# Fitting a minibinder to a bacterial MoaD/ThiS family protein

This site on a bacterial MoaD and/or ThiS family protein mixes exposed nonpolar groups with charged and polar side chains, many on loops. An 89-residue helical minibinder must cover the former without stranding the latter away from water. All structures and binding changes here are model predictions, not observations.

Target sequence: MADTETTIRIPTQLRTLTGGQEEVKAQGATVAEIIEHLERAHPGIRARLLDDKGVRRFVNIFVGDEDIRFLDGLATPLKTGDQITIVPAIAGGA

Starting binder: SNEIMASIFEKYISNGRAAKLNKMLSDRANSLNRDEKIAYLKEVISALQRLYEKLKARPEKSDELDDQIVLTLWFIDYFTYQLILAENQ

Predicted complex (target, then binder):
Amino acid sequence: MADTETTIRIPTQLRTLTGGQEEVKAQGATVAEIIEHLERAHPGIRARLLDDKGVRRFVNIFVGDEDIRFLDGLATPLKTGDQITIVPAIAGGA
Amino acid sequence: SNEIMASIFEKYISNGRAAKLNKMLSDRANSLNRDEKIAYLKEVISALQRLYEKLKARPEKSDELDDQIVLTLWFIDYFTYQLILAENQ
Repeated sequence: MADTETTIRIPTQLRTLTGGQEEVKAQGATVAEIIEHLERAHPGIRARLLDDKGVRRFVNIFVGDEDIRFLDGLATPLKTGDQITIVPAIAGGA
Repeated sequence: SNEIMASIFEKYISNGRAAKLNKMLSDRANSLNRDEKIAYLKEVISALQRLYEKLKARPEKSDELDDQIVLTLWFIDYFTYQLILAENQ
């Protein structure tokens, strides 16, 4: 198994895809690999996040406090204890 | 009414105002009692599903259309989850 396990915070908008889970675990050395793991565990989630050109314009993906657009994008490497947060432009008004 | 709602939703989604639409729909849902909220959410989801089918049926494809389709799915996902929560109160 991959050595790096990452916690991913799932926005309310996608929780029907994760069975209501607010956080899920995934393994991968980069954000891209994490998303591929998420797709295998939660079919449909990749298309919600990515298009042919990368991360969709209405989606932000953070590693810790940094948007990956200001890092290495989908190639951003992950370390043990990193947390990924998915933030949609259409975040609900709770 | 679902046709009219779907046309309104499409206008917001296509002009970059999806966040405002989400706030408007969510604020109304949160102002309703349980039974009214459930009925309202079902109407919203039905209109979103109609919009989804309308967009999927368009013959010319584009990156913009693909984004609008996926944004509509995000709305369906969100309000379906809200409906499940409301039904379980």

The binder meets the target through helix 4 and part of helix 2. Each mutant is built on and compared with the baseline, the best design so far.

## 1. p.Ala18Leu, p.Trp74Ile, p.Tyr78Phe

Together these substitutions are predicted to stabilize the complex. On helix 2, Leu18 packs against target Ile90, which alanine only grazed. On helix 4, Ile74 keeps target Arg48, Phe58 and Ile90 but gives up tryptophan's wider reach and its hydrogen bond to the Arg48 backbone. Phe78, like tyrosine, rests on target Thr12 and Gln13. No substitution can be credited alone, and all three enter the baseline.

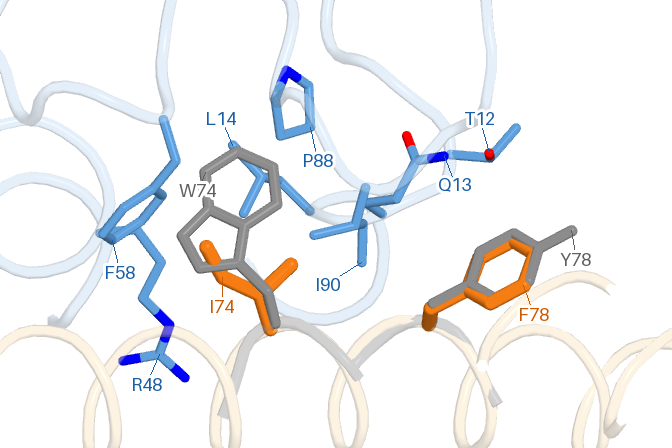
Binder p.Trp74Ile and p.Tyr78Phe near target Gln13, Arg48, Phe58 and Ile90, with old side chains gray, new ones orange and target residues blue. In every panel, a dashed line is a polar contact in that particular model; the text counts only contacts that most of the models share.

## 2. p.Leu73Gln

This substitution is predicted to destabilize the complex. Both side chains lie against target Arg48, but a polar amide probably suits arginine's hydrocarbon stem less well. Leu73 stays.

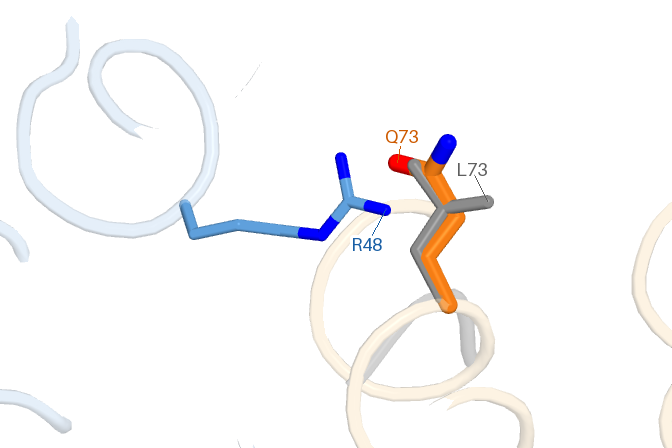
Binder p.Leu73Gln beside target Arg48.

## 3. p.Leu18Ile, p.Asp66Glu, p.Leu71His

Strong destabilization is predicted, with no reliable binding geometry, and the baseline stands. There, Leu18 covers target Ile90, Asp66 pairs with target Arg56, and Leu71 touches target Phe58. Altered branching, a longer acid or a polar ring could each disturb this fit.

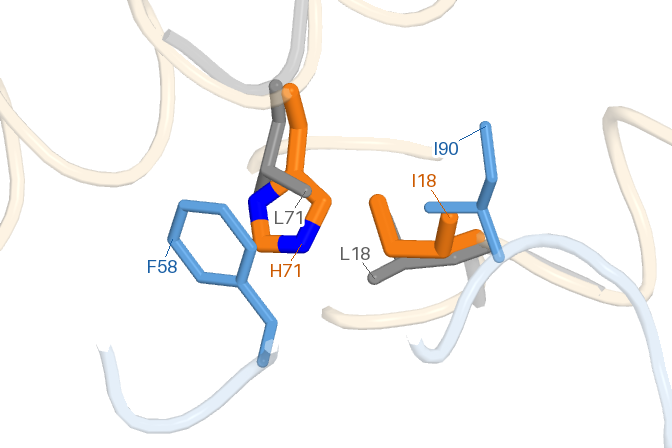
Binder p.Leu18Ile and p.Leu71His overlaid on the baseline pose, near target Phe58 and Ile90.

## 4. p.Asp66Arg, p.Phe75Tyr, p.Phe78Ile

The trio is predicted to destabilize the complex greatly, leaving its arrangement uncertain. Arginine replaces the acid paired with target Arg56, so repulsion is plausible. The other substitutions alter rings that touched target Ile90 (binder Phe75) and Thr12 and Gln13 (binder Phe78). None is kept.

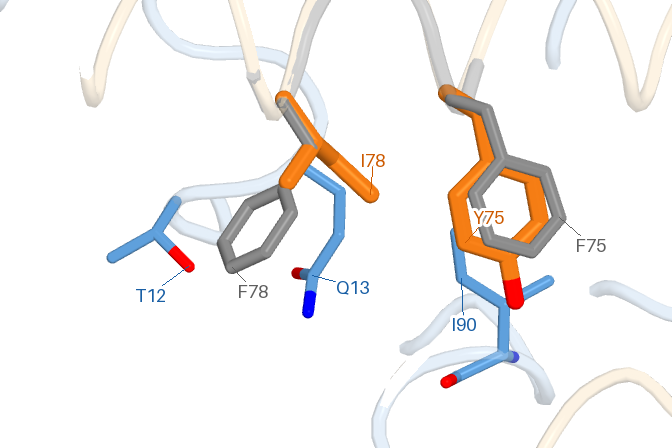
Binder p.Phe78Ile and p.Phe75Tyr overlaid on the baseline pose, near target Thr12, Gln13 and Ile90.

## 5. p.Val70Asp

Alone, this substitution is predicted to destabilize the complex severely, and no dependable pose emerges. Val70 nestles among target Arg48, Arg56 and Phe58. An acid might seem attractive near arginines, but stripping water from a carboxylate beside an aromatic ring probably costs too much. Valine stays.

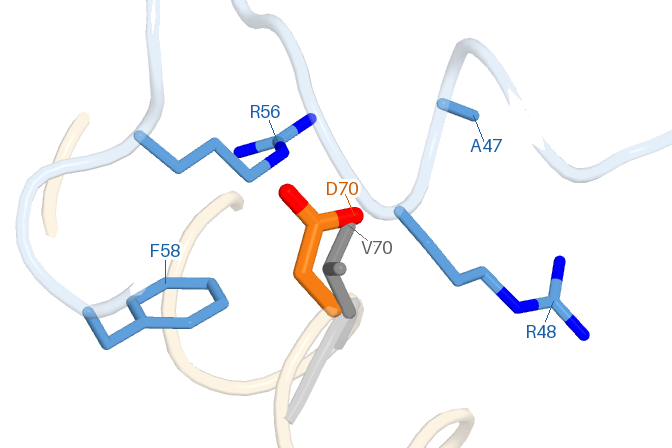
Binder p.Val70Asp overlaid on the baseline pose, among target Arg48, Arg56 and Phe58.

## 6. p.Asp67Trp, p.Phe78Val

The model predicts a much less stable complex and cannot place the binder with confidence. Despite nearby target Asp51, binder Asp67 forms salt bridges with target Arg56 and Arg57, which tryptophan cannot replace. Valine also offers target Thr12 and Gln13 less surface. The pair is dropped.

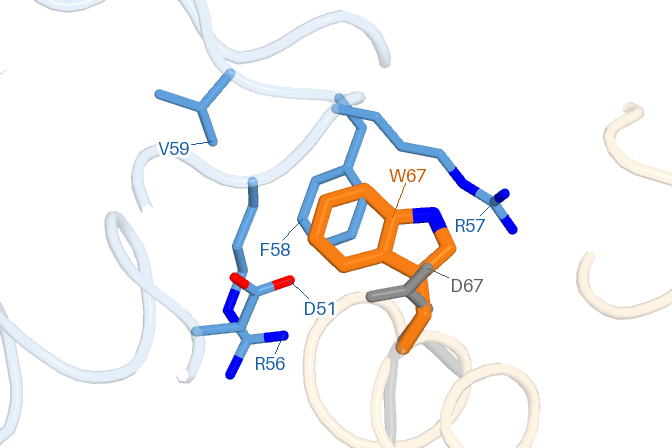
Binder p.Asp67Trp overlaid on the baseline pose, near target Asp51, Arg56, Arg57 and Phe58.

## 7. p.Asp63Ser, p.Leu71Thr

This pair is predicted to be strongly destabilizing, with no trustworthy pose. Serine removes the charge that paired with target Lys53, though it also sat near target Asp52. Threonine is shorter and more polar than the leucine on target Phe58. Either loss could matter, and neither substitution is retained.

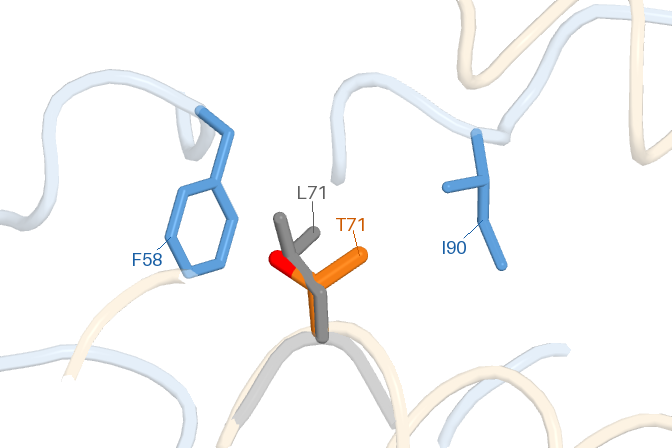
Binder p.Leu71Thr near target Phe58 and Ile90.

## 8. p.Leu73Met, p.Ile84Glu

These substitutions are predicted to stabilize the complex. Flexible, nonpolar Met73 maintains the packing on target Arg48. Glu84 hydrogen-bonds to target Thr16, where isoleucine had no lasting contact, and binder Asp77 takes over from Thr80 in packing against that threonine. Their shares of the gain are unresolved, and both join the baseline.

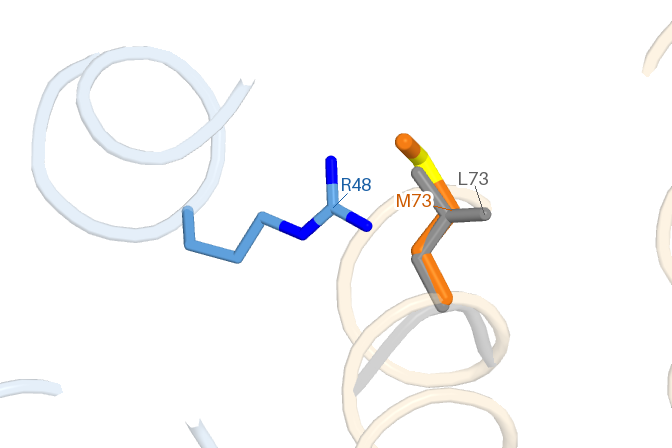
Binder p.Leu73Met beside target Arg48.

## 9. p.Ala19Val, p.Ile74Val, p.Glu84Pro

A large destabilization is predicted. Binder residue 19 shifts from target Gly92 to Ile90. Val74 keeps Ile90 but loses target Leu14, Arg48 and Phe58. Pro84 forfeits the hydrogen bond to target Thr16 and may distort helix 4. The baseline is unchanged.

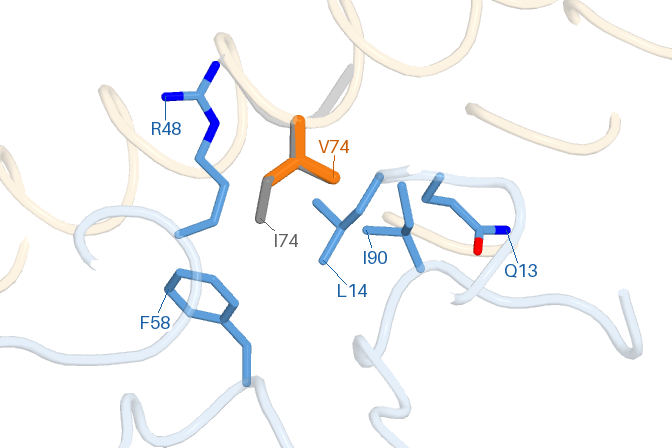
Binder p.Ile74Val among target Leu14, Arg48, Phe58 and Ile90.

## 10. p.Ala19Gln, p.Asp77Ser, p.Thr80Ile

This mutant is predicted to destabilize the complex sharply, its pose is unresolved, and it is set aside. Asp77 forms a salt bridge with target Arg48 and touches target Thr16 and Leu17, so losing it is a plausible cause. However, the mutant also adds bulk at binder positions 19 and 80, beside target Gly92 and Thr16 respectively.

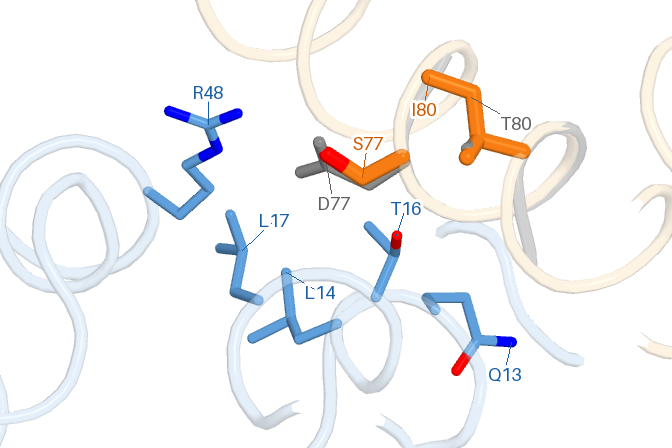
Binder p.Asp77Ser and p.Thr80Ile overlaid on the baseline pose, near target Thr16, Leu17 and Arg48.

## 11. p.Asn22Glu, p.Tyr81Arg

The predicted complex is far less stable, without a convincing pose. Asn22 only brushed target Ile90, while Tyr81 lay against target Thr12 and Arg15. Replacing that ring with a positive charge could repel Arg15, although the new acid may also contribute. Neither is carried forward.

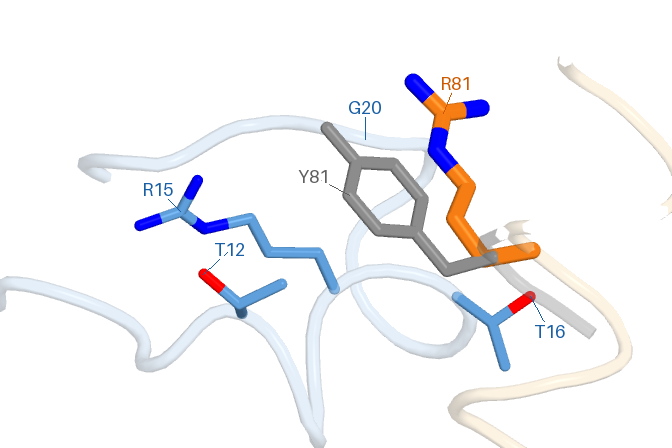
Binder p.Tyr81Arg near target Thr12, Arg15 and Thr16.

## 12. p.Asn22Gln

Lengthening this amide is predicted to stabilize the complex. Gln22 hydrogen-bonds to target Gln13, which the extra methylene presumably brings within reach. Binder Ala19 gains target Ile90, Lys20 gains target Ala94, and Ile74 gains target Gln13, while binder Ile74 and Phe75 leave Ile90. This becomes the baseline.

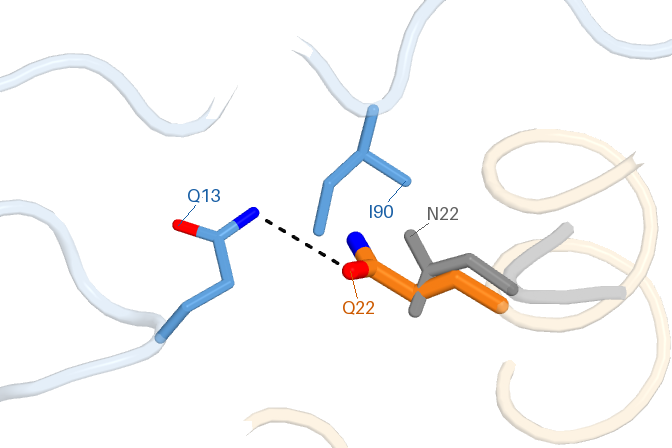
Binder p.Asn22Gln near target Gln13 and Ile90.

## 13. p.Phe78Leu

Predicted stability is essentially unchanged. Leucine covers target Thr12 and Gln13 as phenylalanine did, suggesting that a ring is optional. Binder Lys20 loses target Ala94 and Tyr81 loses target Gly20, while binder Asp63 moves away from target Asp52. Phe78 stays.

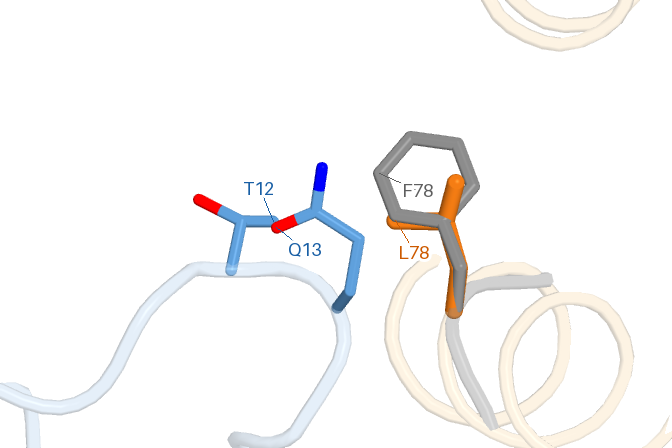
Binder p.Phe78Leu against target Thr12 and Gln13.

## 14. p.Arg17Ile, p.Phe78His

This pair is predicted to leave stability about the same, so the baseline holds. Binder loop residue 17 loses its faint touch on target Gly93, and Lys20 again releases target Ala94. His78 still packs on target Thr12 and Gln13, a polar patch that apparently tolerates a polar ring.

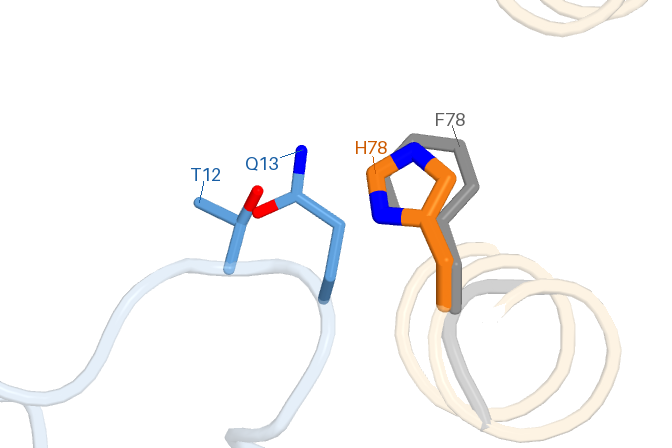
Binder p.Phe78His against target Thr12 and Gln13.

## 15. p.Met73Lys

This substitution is predicted to destabilize the complex greatly. Lysine packs on target Arg48 as methionine did, but brings a like charge close, so repulsion is the likely cause. The contact between binder Lys20 and target Ala94 also goes, but it vanished without net cost in mutants 13 and 14. Met73 stays.

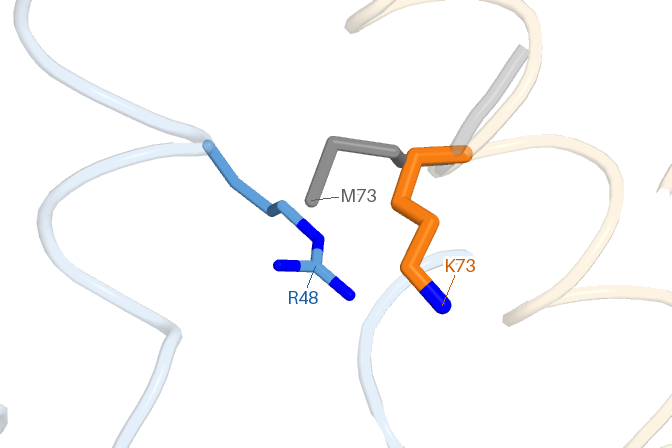
Binder p.Met73Lys beside target Arg48.

## 16. p.Arg17Tyr, p.Asp67Pro

Severe destabilization is predicted, with no credible pose. Arg17 scarcely met target Gly93, whereas Asp67 paired with target Arg56 and Arg57 and touched Phe58. Proline removes that charge and may kink helix 4, making it the likelier cause, though it is not tested alone. Both are discarded.

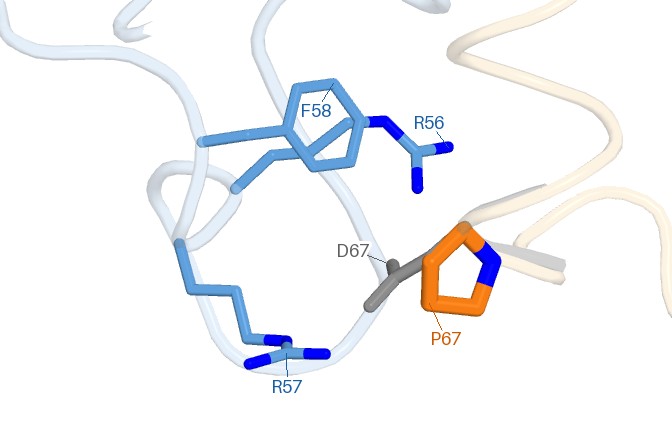
Binder p.Asp67Pro overlaid on the baseline pose, near target Arg56, Arg57 and Phe58.

## 17. p.Leu18Ala, p.Met73Leu

Restoring these starting residues is predicted to destabilize the complex strongly. Ala18 still touches target Ile90 and Leu73 still touches target Arg48, but binder Glu84 loses its hydrogen bond to target Thr16, and Lys20 loses target Ala94. These contacts do not clearly explain so large a change. The baseline remains.

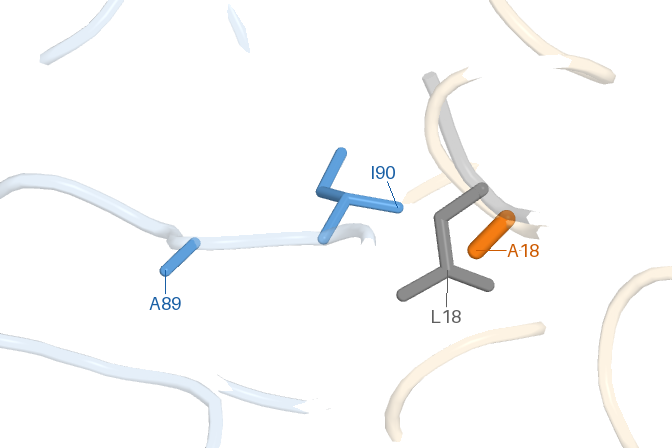
Binder p.Leu18Ala near target Ala89 and Ile90.

## The resulting design

The best design is mutant 12, carrying p.Ala18Leu, p.Asn22Gln, p.Leu73Met, p.Trp74Ile, p.Tyr78Phe and p.Ile84Glu. Its complex is predicted to be far more stable than the starting one, and its interface is modelled with confidence.

Final binder: SNEIMASIFEKYISNGRLAKLQKMLSDRANSLNRDEKIAYLKEVISALQRLYEKLKARPEKSDELDDQIVLTMIFIDFFTYQLELAENQ

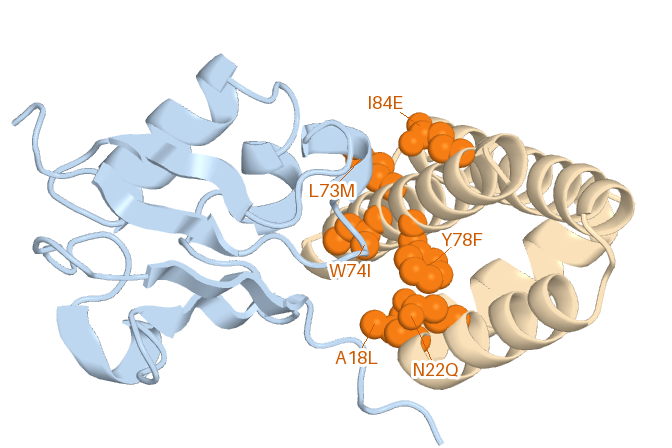
The final complex, with the target pale blue, the binder pale orange and side chains that differ from the start as orange spheres.

## What this target wants from a binder

The predictions favor a nonpolar center, with binder Val70, Leu71, Met73 and Ile74 covering target Phe58 and Arg48, and Leu18 on target Ile90. Around it they favor acids: binder Asp63 for target Lys53, Asp66 and Asp67 for target Arg56, with Asp67 also reaching Arg57, and Asp77 for target Arg48. Support for these acids comes from their contacts and from combined substitutions.

Toward the edge, the favored design places binder Gln22 and Glu84 in hydrogen bonds with target Gln13 and Thr16, and Tyr81 against target Arg15. Binder position 78 accepts phenylalanine, leucine or histidine.

The clearest things to avoid are an acid at binder position 70 and a polar amide or, especially, a positive charge at 73. Less certainly, the predictions disfavor losing the acids, shrinking residues 18, 71 or 74, placing arginine at 81 or β-branched residues at 78, and putting proline in helix 4.